Mutating a nanobody against a TusA family sulfurtransferase

The target is a sulfurtransferase TusA family protein from Argonema.

Target sequence: MSNPALSTPDAHLDLRGTPCPINFVRTKLRLEQMSQGSLLEVWLDPGEPIEQVPDSLVMEGYQLEQVEDRNGFFAILVRRPLD

Starting nanobody, numbered sequentially along the chain: QVQLVESGGGLVQAGGSLRLSCAASGRTSSVKSMGWFRQAPGKEREFVAAILLRWGLTYYADSVKGRFTISRDNAKNTVYLQMNSLKPEDTAVYYCAAQNRYHIKVEEEEYAYWGQGTQVTVSS

The predicted pose of the binder on its target:
């Protein structure tokens, strides 16, 4: 029995070391450069980044699909919705 | 310290439905994910479903996908397992489990808190 399988992302963005709100802004900008329906994997620090960036993305209408704890940082999967 | 109390188990005919509840108490603000495991007589305890409480993200074992739905009511610190289209092989003791990390894992060792279990029996 394996853990939940990650969807294959179309792109990756490493935002460890990047504080809020810059990390959110960079995630949004990257998502808007991708095709509608594209999936982005983002790496975020513990604390404020993982507690605020996913919430902010959901409030802006992006689709949070997965969160994974990587023992020192988090990976999230976020999809740019179809219009 | 977190306490989990399951309820809603019972006897149901095959094809029927049952809803399990798990109420959390204690230091519940630290709980990030909750899920359900089950153990049939003579078998290992197996993962059924889990949910990330903050965002409502869910994951299901293949054997229950499409038939079972996990949900949460954060105001009541409670998660539910709606079990539809029940089969005799779903007969087991169902355990609620919780952990303090933002992830869903199928390994029981990842879960720090456990309920006492509730019996579900599906007759043919």
């Amino acid at each position: 029995m394996s853990n939940p399988a990650l969807s294959t992302p179309d792109a990756h963005l490493d935002l460890r070391g990047t504080p809020c709100p810059i990390n959110f802004v960079r995630t949004k900008l990257r998502l808007e450069q991708m095709s509608q329906g594209s999936l982005l994997e983002v790496w975020l620090d513990p604390g404020e980044p993982i507690e605020q960036v996913p919430d902010s993305l959901v409030m802006e209408g992006y689709q949070l699909e997965q969160v994974e704890d990587r023992n020192g940082f988090f990976a999230i999967l976020v999809r740019r919705p179809l219009d | 310290q977190v306490q989990l109390v399951e309820s809603g188990g019972g006897l149901v005919q095959a094809g029927g439905s049952l809803r399990l509840s798990c109420a959390a108490s204690g230091r519940t603000s630290s709980v990030k994910s909750m899920g359900w495991f089950r153990q049939a007589p003579g078998k290992e305890r197996e993962f059924v479903a889990a949910i990330l409480l903050r965002w409502g993200l869910t994951y299901y074992a293949d054997s229950v996908k499409g038939r079972f739905t996990i949900s949460r009511d954060n105001a009541k610190n409670t998660v539910y397992l709606q079990m539809n289209s029940l089969k005799p092989e779903d007969t087991a003791v169902y355990y609620c489990a919780a952990q303090n990390r933002y992830h869903i894992k199928v390994e029981e060792e990842e879960y720090a808190y456990w309920g006492q279990g509730t019996q579900v029996t599906v007759s043919s």

Every structure and every effect on binding described here is a computed prediction, not a measurement.

1. The first mutant carries R54K, in the nanobody's CDR2. Arg54 forms a salt bridge with Asp55 and a hydrogen bond to the backbone of Glu51, both in a helical part of the target. The modelled interface improves, and this mutant becomes the parent. Lys54 keeps both interactions and adds packing and a salt bridge with Glu51, while the binder's Tyr102 gains packing and a hydrogen bond with the same glutamate. The shorter lysine probably places its charge where both acidic side chains can share it.

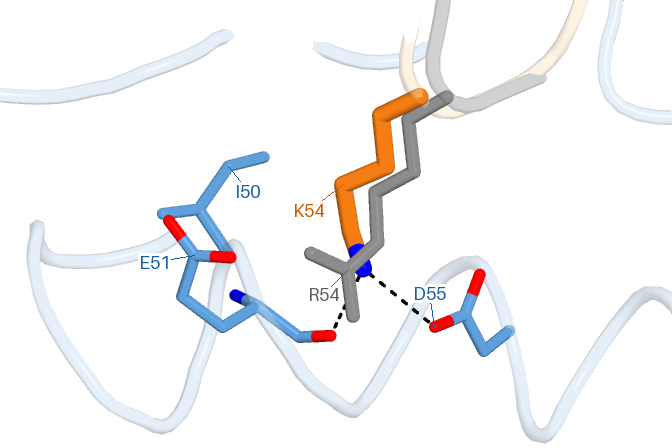
R54K, with the old side chain in gray, the new one in orange, and target residues Ile50, Glu51 and Asp55 in blue. Here and below, any dashes link polar atoms that lie close in one sampled model; a bond that most other predictions lack is treated as absent in the text.

2. H103S changes a CDR3 histidine that rests against Asp69 on a target strand. The mutant comes out far behind the parent in the prediction. Ser103 hardly reaches Asp69, and contacts with the target's N-terminal segment also go, including the backbone hydrogen bond from the binder's Val106 to Asn3. The histidine ring may act as a spacer that sets how CDR3 lies on the target.

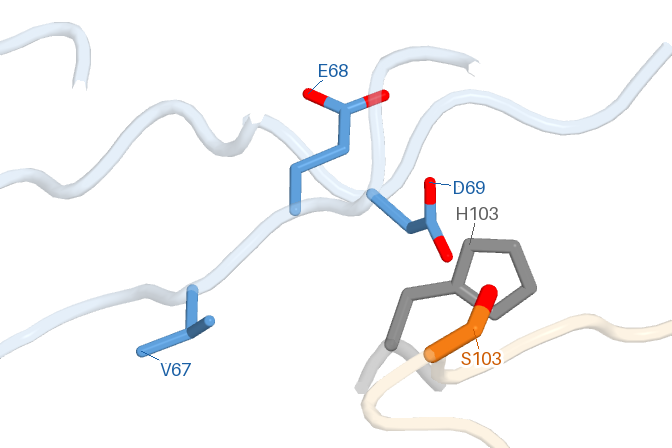
H103S beside target residues Val67, Glu68 and Asp69.

3. W55E replaces a CDR2 tryptophan that, in the parent, lies against the target's Ile50, Pro54, Leu64 and Val67 and hydrogen bonds to its Asp55. The mutation is expected to hurt badly. The mutant cannot be placed on the target with confidence, so its contacts are unknown. A likely cause is the loss of a broad ring that covers a nonpolar patch, perhaps made worse by a negative charge near the target's Asp55.

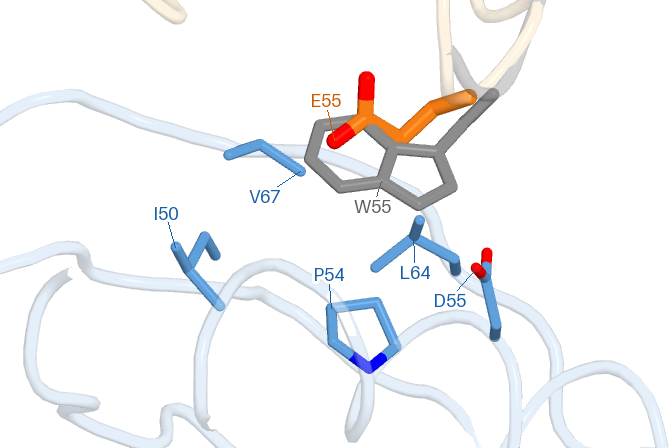
W55E laid onto the parent's pose, with target residues Ile50, Pro54, Asp55, Leu64 and Val67.

4. Y59R alters a CDR2 tyrosine that touches the target's Met1, Asn3 and Pro4 and hydrogen bonds to the backbone of Ser2. This mutant is predicted to bind worse than the parent. Arg59 retains only the contact with Asn3. Elsewhere the binder's Ala61 and Ile104 lose touch with the N-terminal segment, and Lys54 loses its salt bridge to the target's Glu51. A flat ring seems to offer this segment a better resting surface than a flexible, charged chain.

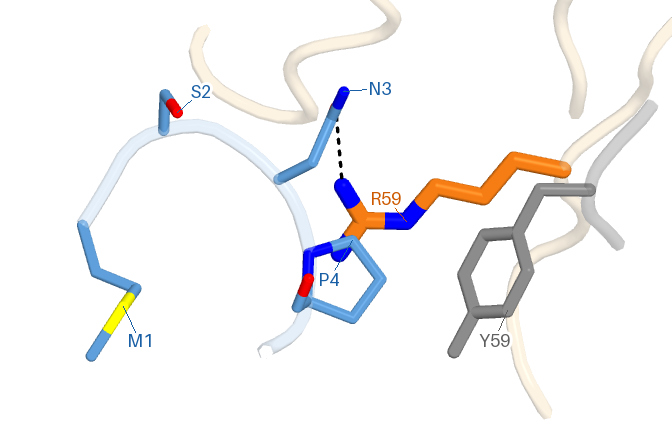
Y59R with target residues Met1, Ser2, Asn3 and Pro4.

5. K105R exchanges one basic residue for another in CDR3, where Lys105 lies against the target's Asn3. The mutant comes out ahead in the prediction and becomes the parent, now carrying R54K and K105R. Arg105 trades the Asn3 contact for a salt bridge with the target's Glu68, and the binder's His103 gains a contact with that glutamate too. Arginine's longer reach and broad charged group probably let it engage a carboxylate that lysine leaves unpaired.

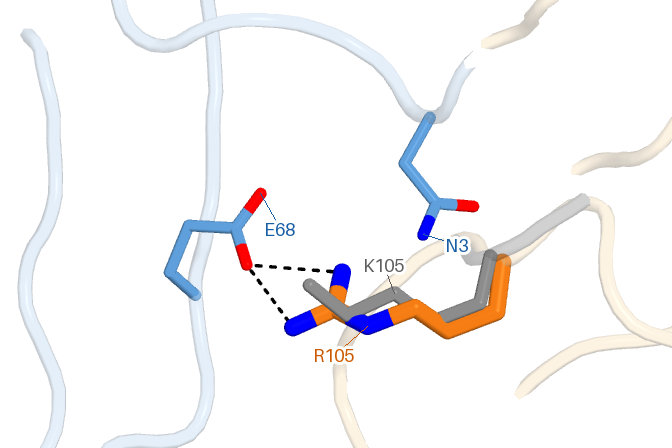
K105R with target residues Asn3 and Glu68.

6. H103Y puts a larger ring in place of the CDR3 histidine, which now touches both Glu68 and Asp69 of the target. The modelled interface deteriorates sharply. Tyr103 keeps only the Asp69 contact, and in CDR2, Lys54 loses its salt bridge to the target's Glu51 and Trp55 its contact with Ile50. Since serine also fares poorly, the site appears to need something close to histidine in size and polarity.

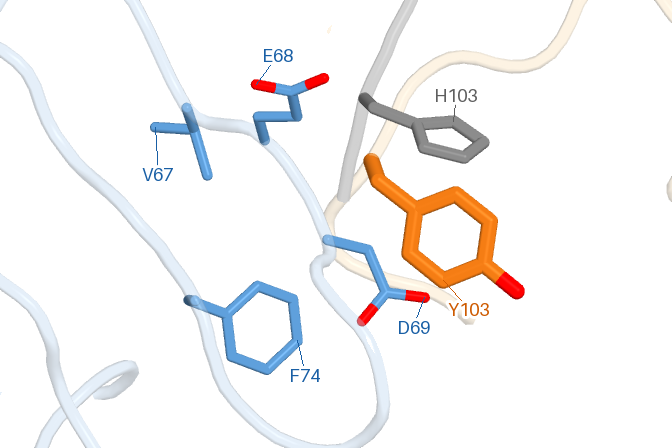
H103Y among target residues Val67, Glu68, Asp69 and Phe74.

7. R105S substitutes a small polar residue for the CDR3 arginine that pairs with the target's Glu68. The prediction puts this mutant behind the parent. Ser105 hydrogen bonds to the target's Asn3, but the salt bridge is gone, and the binder's Tyr59 and framework residue Phe47 lose contacts with the N-terminal segment. The new hydrogen bond apparently does not make up for the charge pair.

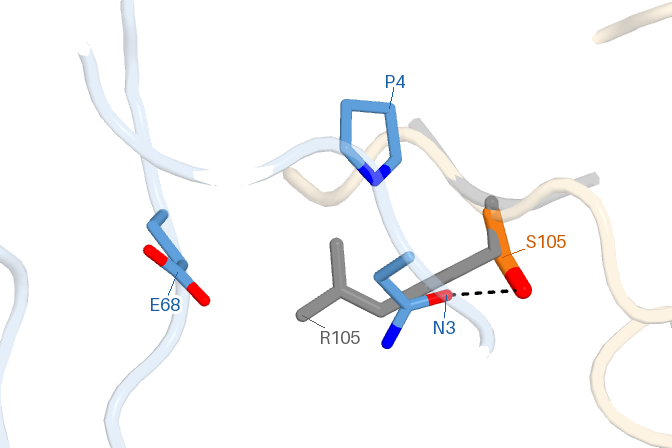
R105S with target residues Asn3, Pro4 and Glu68.

8. W55L places an aliphatic side chain where the CDR2 tryptophan spans the target's Ile50, Pro54, Leu64 and Val67 and hydrogen bonds to its Asp55. Predicted binding is far worse, and no reliable arrangement of the complex emerges. Taken with W55E, this suggests that being nonpolar is not enough here. Leucine has neither the breadth of the indole ring nor its hydrogen bond donor, though these mutants do not show which matters more.

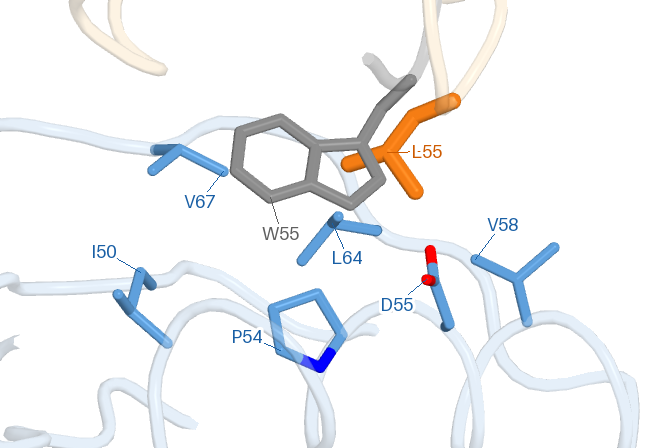
W55L laid onto the parent's pose, with target residues Ile50, Pro54, Asp55, Val58, Leu64 and Val67.

9. L52R changes a CDR2 leucine whose partner is Val67 on a target strand. The mutation is expected to hurt greatly. The model finds no trustworthy placement for the mutant, so there are no new contacts to read. Val67 also touches the binder's Trp55, and a long, charged side chain probably fits poorly in this nonpolar cluster, even on a target with many acidic residues.

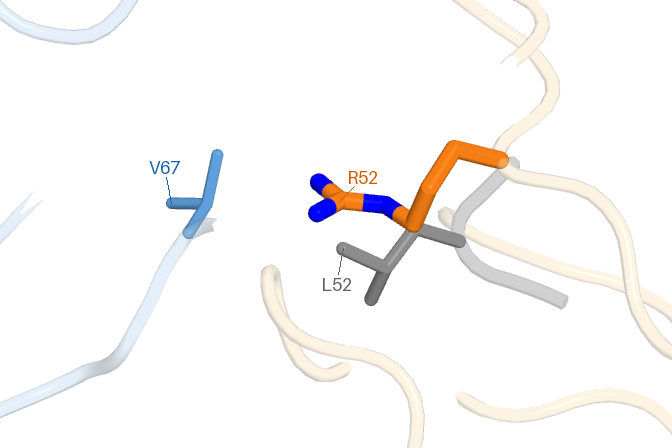
L52R laid onto the parent's pose, next to target residue Val67.

10. R101S shortens a CDR3 arginine that lies along the target's Asp69, forms a salt bridge with it and hydrogen bonds to Asn71. The mutant falls far behind in the prediction. Ser101 only grazes Asp69, and the binder's Phe47 and Tyr59 come away from the target's Met1, although Val106 gains a contact with Pro4. Arginine's length and charge probably secure this part of CDR3, and serine supplies neither.

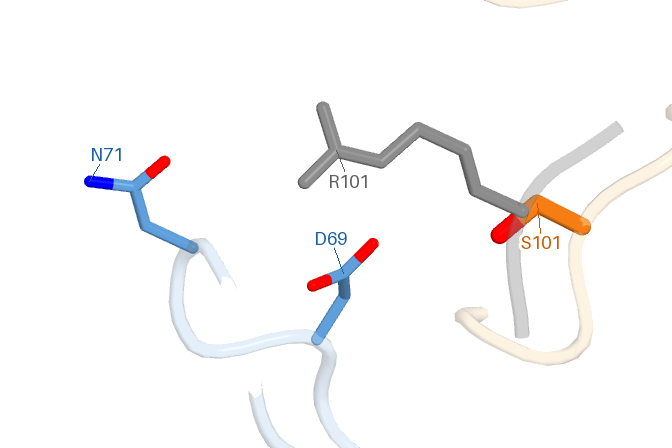
R101S with target residues Asp69 and Asn71.

11. R105V sets a branched, nonpolar residue in place of the CDR3 arginine bridged to the target's Glu68. The modelled interface deteriorates. Val105 makes no lasting contact with the target, and the binder's Phe47 and Tyr59 lose Met1, while His103 gains a hydrogen bond to the backbone of the target's Asp69. As with serine, the simplest explanation is the missing salt bridge.

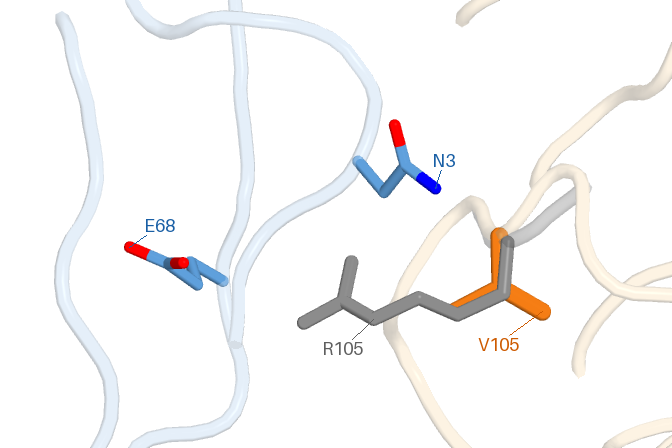
R105V with target residues Asn3 and Glu68.

12. L57T alters a CDR2 leucine that lies across the target's strand residues Leu64, Glu65 and Gln66. The mutant is predicted to bind worse. Thr57 hydrogen bonds to the backbone of Leu64 but packs only against Glu65, and the binder's Phe47 and Tyr59 lose contacts with the N-terminal segment. Nonpolar coverage of the strand seems to be worth more than the added hydrogen bond.

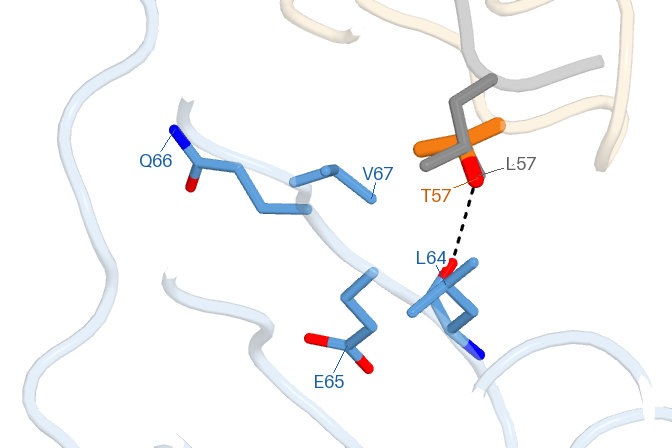
L57T along target residues Leu64, Glu65, Gln66 and Val67.

13. V106T swaps a methyl group for a hydroxyl in CDR3. Val106 touches the target's Met1, Ser2 and Asn3 and makes a backbone hydrogen bond to Asn3. The prediction is essentially unchanged, and the parent is kept. In place of those contacts, Thr106 hydrogen bonds to the backbone of Ser2, while the binder's Tyr59 loses much of its hold on the segment. The contacts alone do not explain the even result, though threonine's similar shape and new hydrogen bond may compensate.

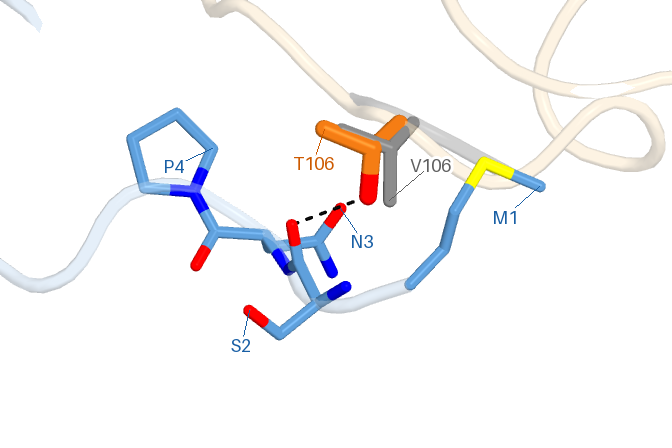
V106T with target residues Met1, Ser2, Asn3 and Pro4.

14. L57Y brings an aromatic ring to the CDR2 position where leucine covers the target's Leu64, Glu65 and Gln66. This mutant comes out far behind in the prediction, with no dependable pose on the target. Tyrosine may be too long and rigid for the space beside the strand. Together with the threonine result, this points to a need for a nonpolar side chain of moderate size.

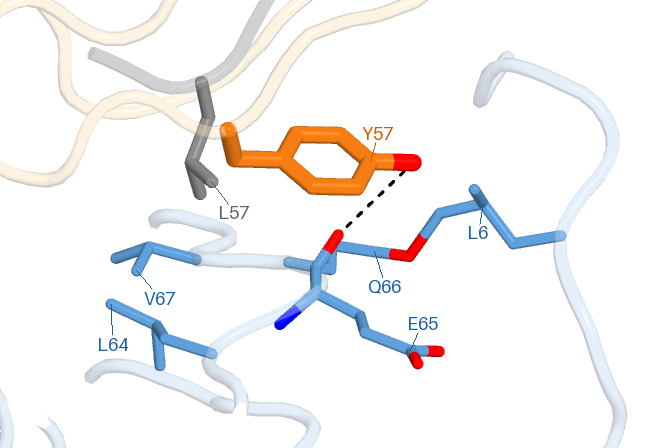
L57Y laid onto the parent's pose, with target residues Leu6, Leu64, Glu65, Gln66 and Val67.

15. V106P introduces proline where the CDR3 valine touches the target's Met1, Ser2 and Asn3 and bonds to Asn3 through the backbone. The modelled interface deteriorates severely. Pro106 has no stable contact with the target, and the binder's Glu107 and Tyr59 lose their hydrogen bonds to Asn3 and Ser2, respectively. Unlike valine and threonine, proline lacks a backbone NH and tightly restricts the chain, so it probably reshapes this stretch of the loop.

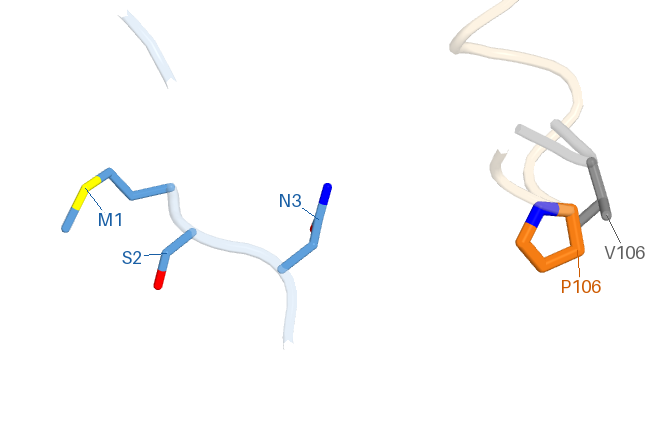
V106P with target residues Met1, Ser2 and Asn3.

16. Y102V replaces a CDR3 tyrosine that sits against the target's Ile50, Glu51 and Phe74 and hydrogen bonds to Glu51. Binding is predicted to be much worse. Val102 touches Val67 and Phe74 but no longer reaches the helix, and the binder's Lys54 and Trp55 lose contacts with Glu51 and Ile50, respectively. The tyrosine appears to span the target's strand and helix while supporting the neighbouring CDR2 contacts.

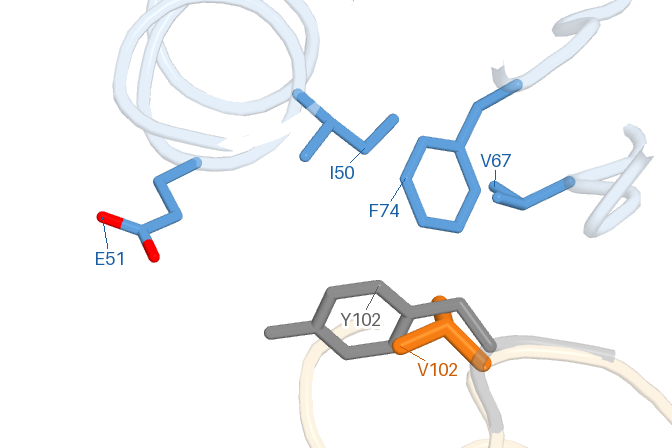
Y102V among target residues Ile50, Glu51, Val67 and Phe74.

17. L57I moves the branch point of the CDR2 leucine that rests on the target's Leu64, Glu65 and Gln66. The mutant comes out about level in the prediction, and the parent stays. Ile57 touches the same residues, which supports the inference that size and nonpolar character matter here more than exact shape.

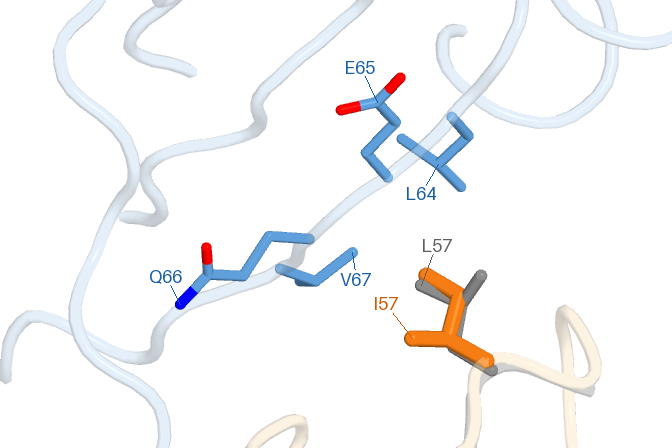
L57I along target residues Leu64, Glu65, Gln66 and Val67.

The best design carries R54K and K105R. It is predicted to bind far better than the starting nanobody, and its interface is modelled with confidence.

Final sequence: QVQLVESGGGLVQAGGSLRLSCAASGRTSSVKSMGWFRQAPGKEREFVAAILLKWGLTYYADSVKGRFTISRDNAKNTVYLQMNSLKPEDTAVYYCAAQNRYHIRVEEEEYAYWGQGTQVTVSS

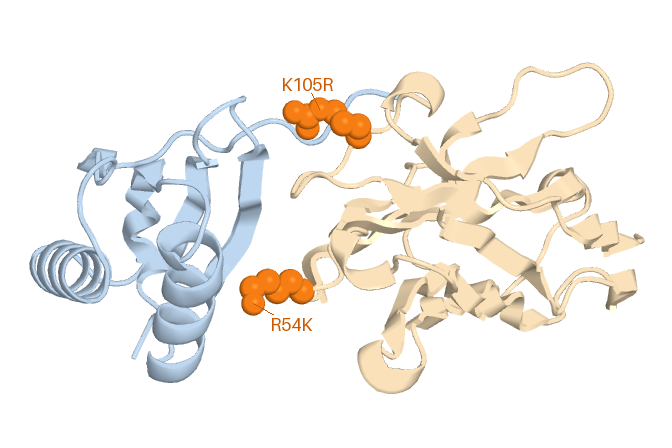
The final complex, with the target in pale blue, the binder in pale orange, and the side chains changed by R54K and K105R as orange spheres.

The predictions favor a binder that covers the target's nonpolar patch and pairs positive charges with the acidic residues around it. In CDR2, the packing calls for tryptophan at 55, leucine at 52, and leucine or isoleucine at 57. In CDR3, it calls for tyrosine at 102, reaching from the target's Phe74 to its helix, and histidine at 103, against the target's Glu68 and Asp69.

The preferred basic residue depends on the site: lysine at binder position 54 for the target's Glu51 and Asp55, arginine at 101 for Asp69, and arginine at 105 for Glu68. Against the target's N-terminal segment, the predictions favor tyrosine at 59 and accept valine or threonine at 106.

They disfavor charge in the nonpolar cluster at binder positions 52 and 55, loss of the aromatic rings at 55, 59 and 102, and short, neutral residues at 101 and 105. They also disfavor both the smaller and the bulkier replacements tried at 57 and 103, and proline at 106. On this target, the predicted gains come from keeping the packing intact and adjusting the reach of charges already in place.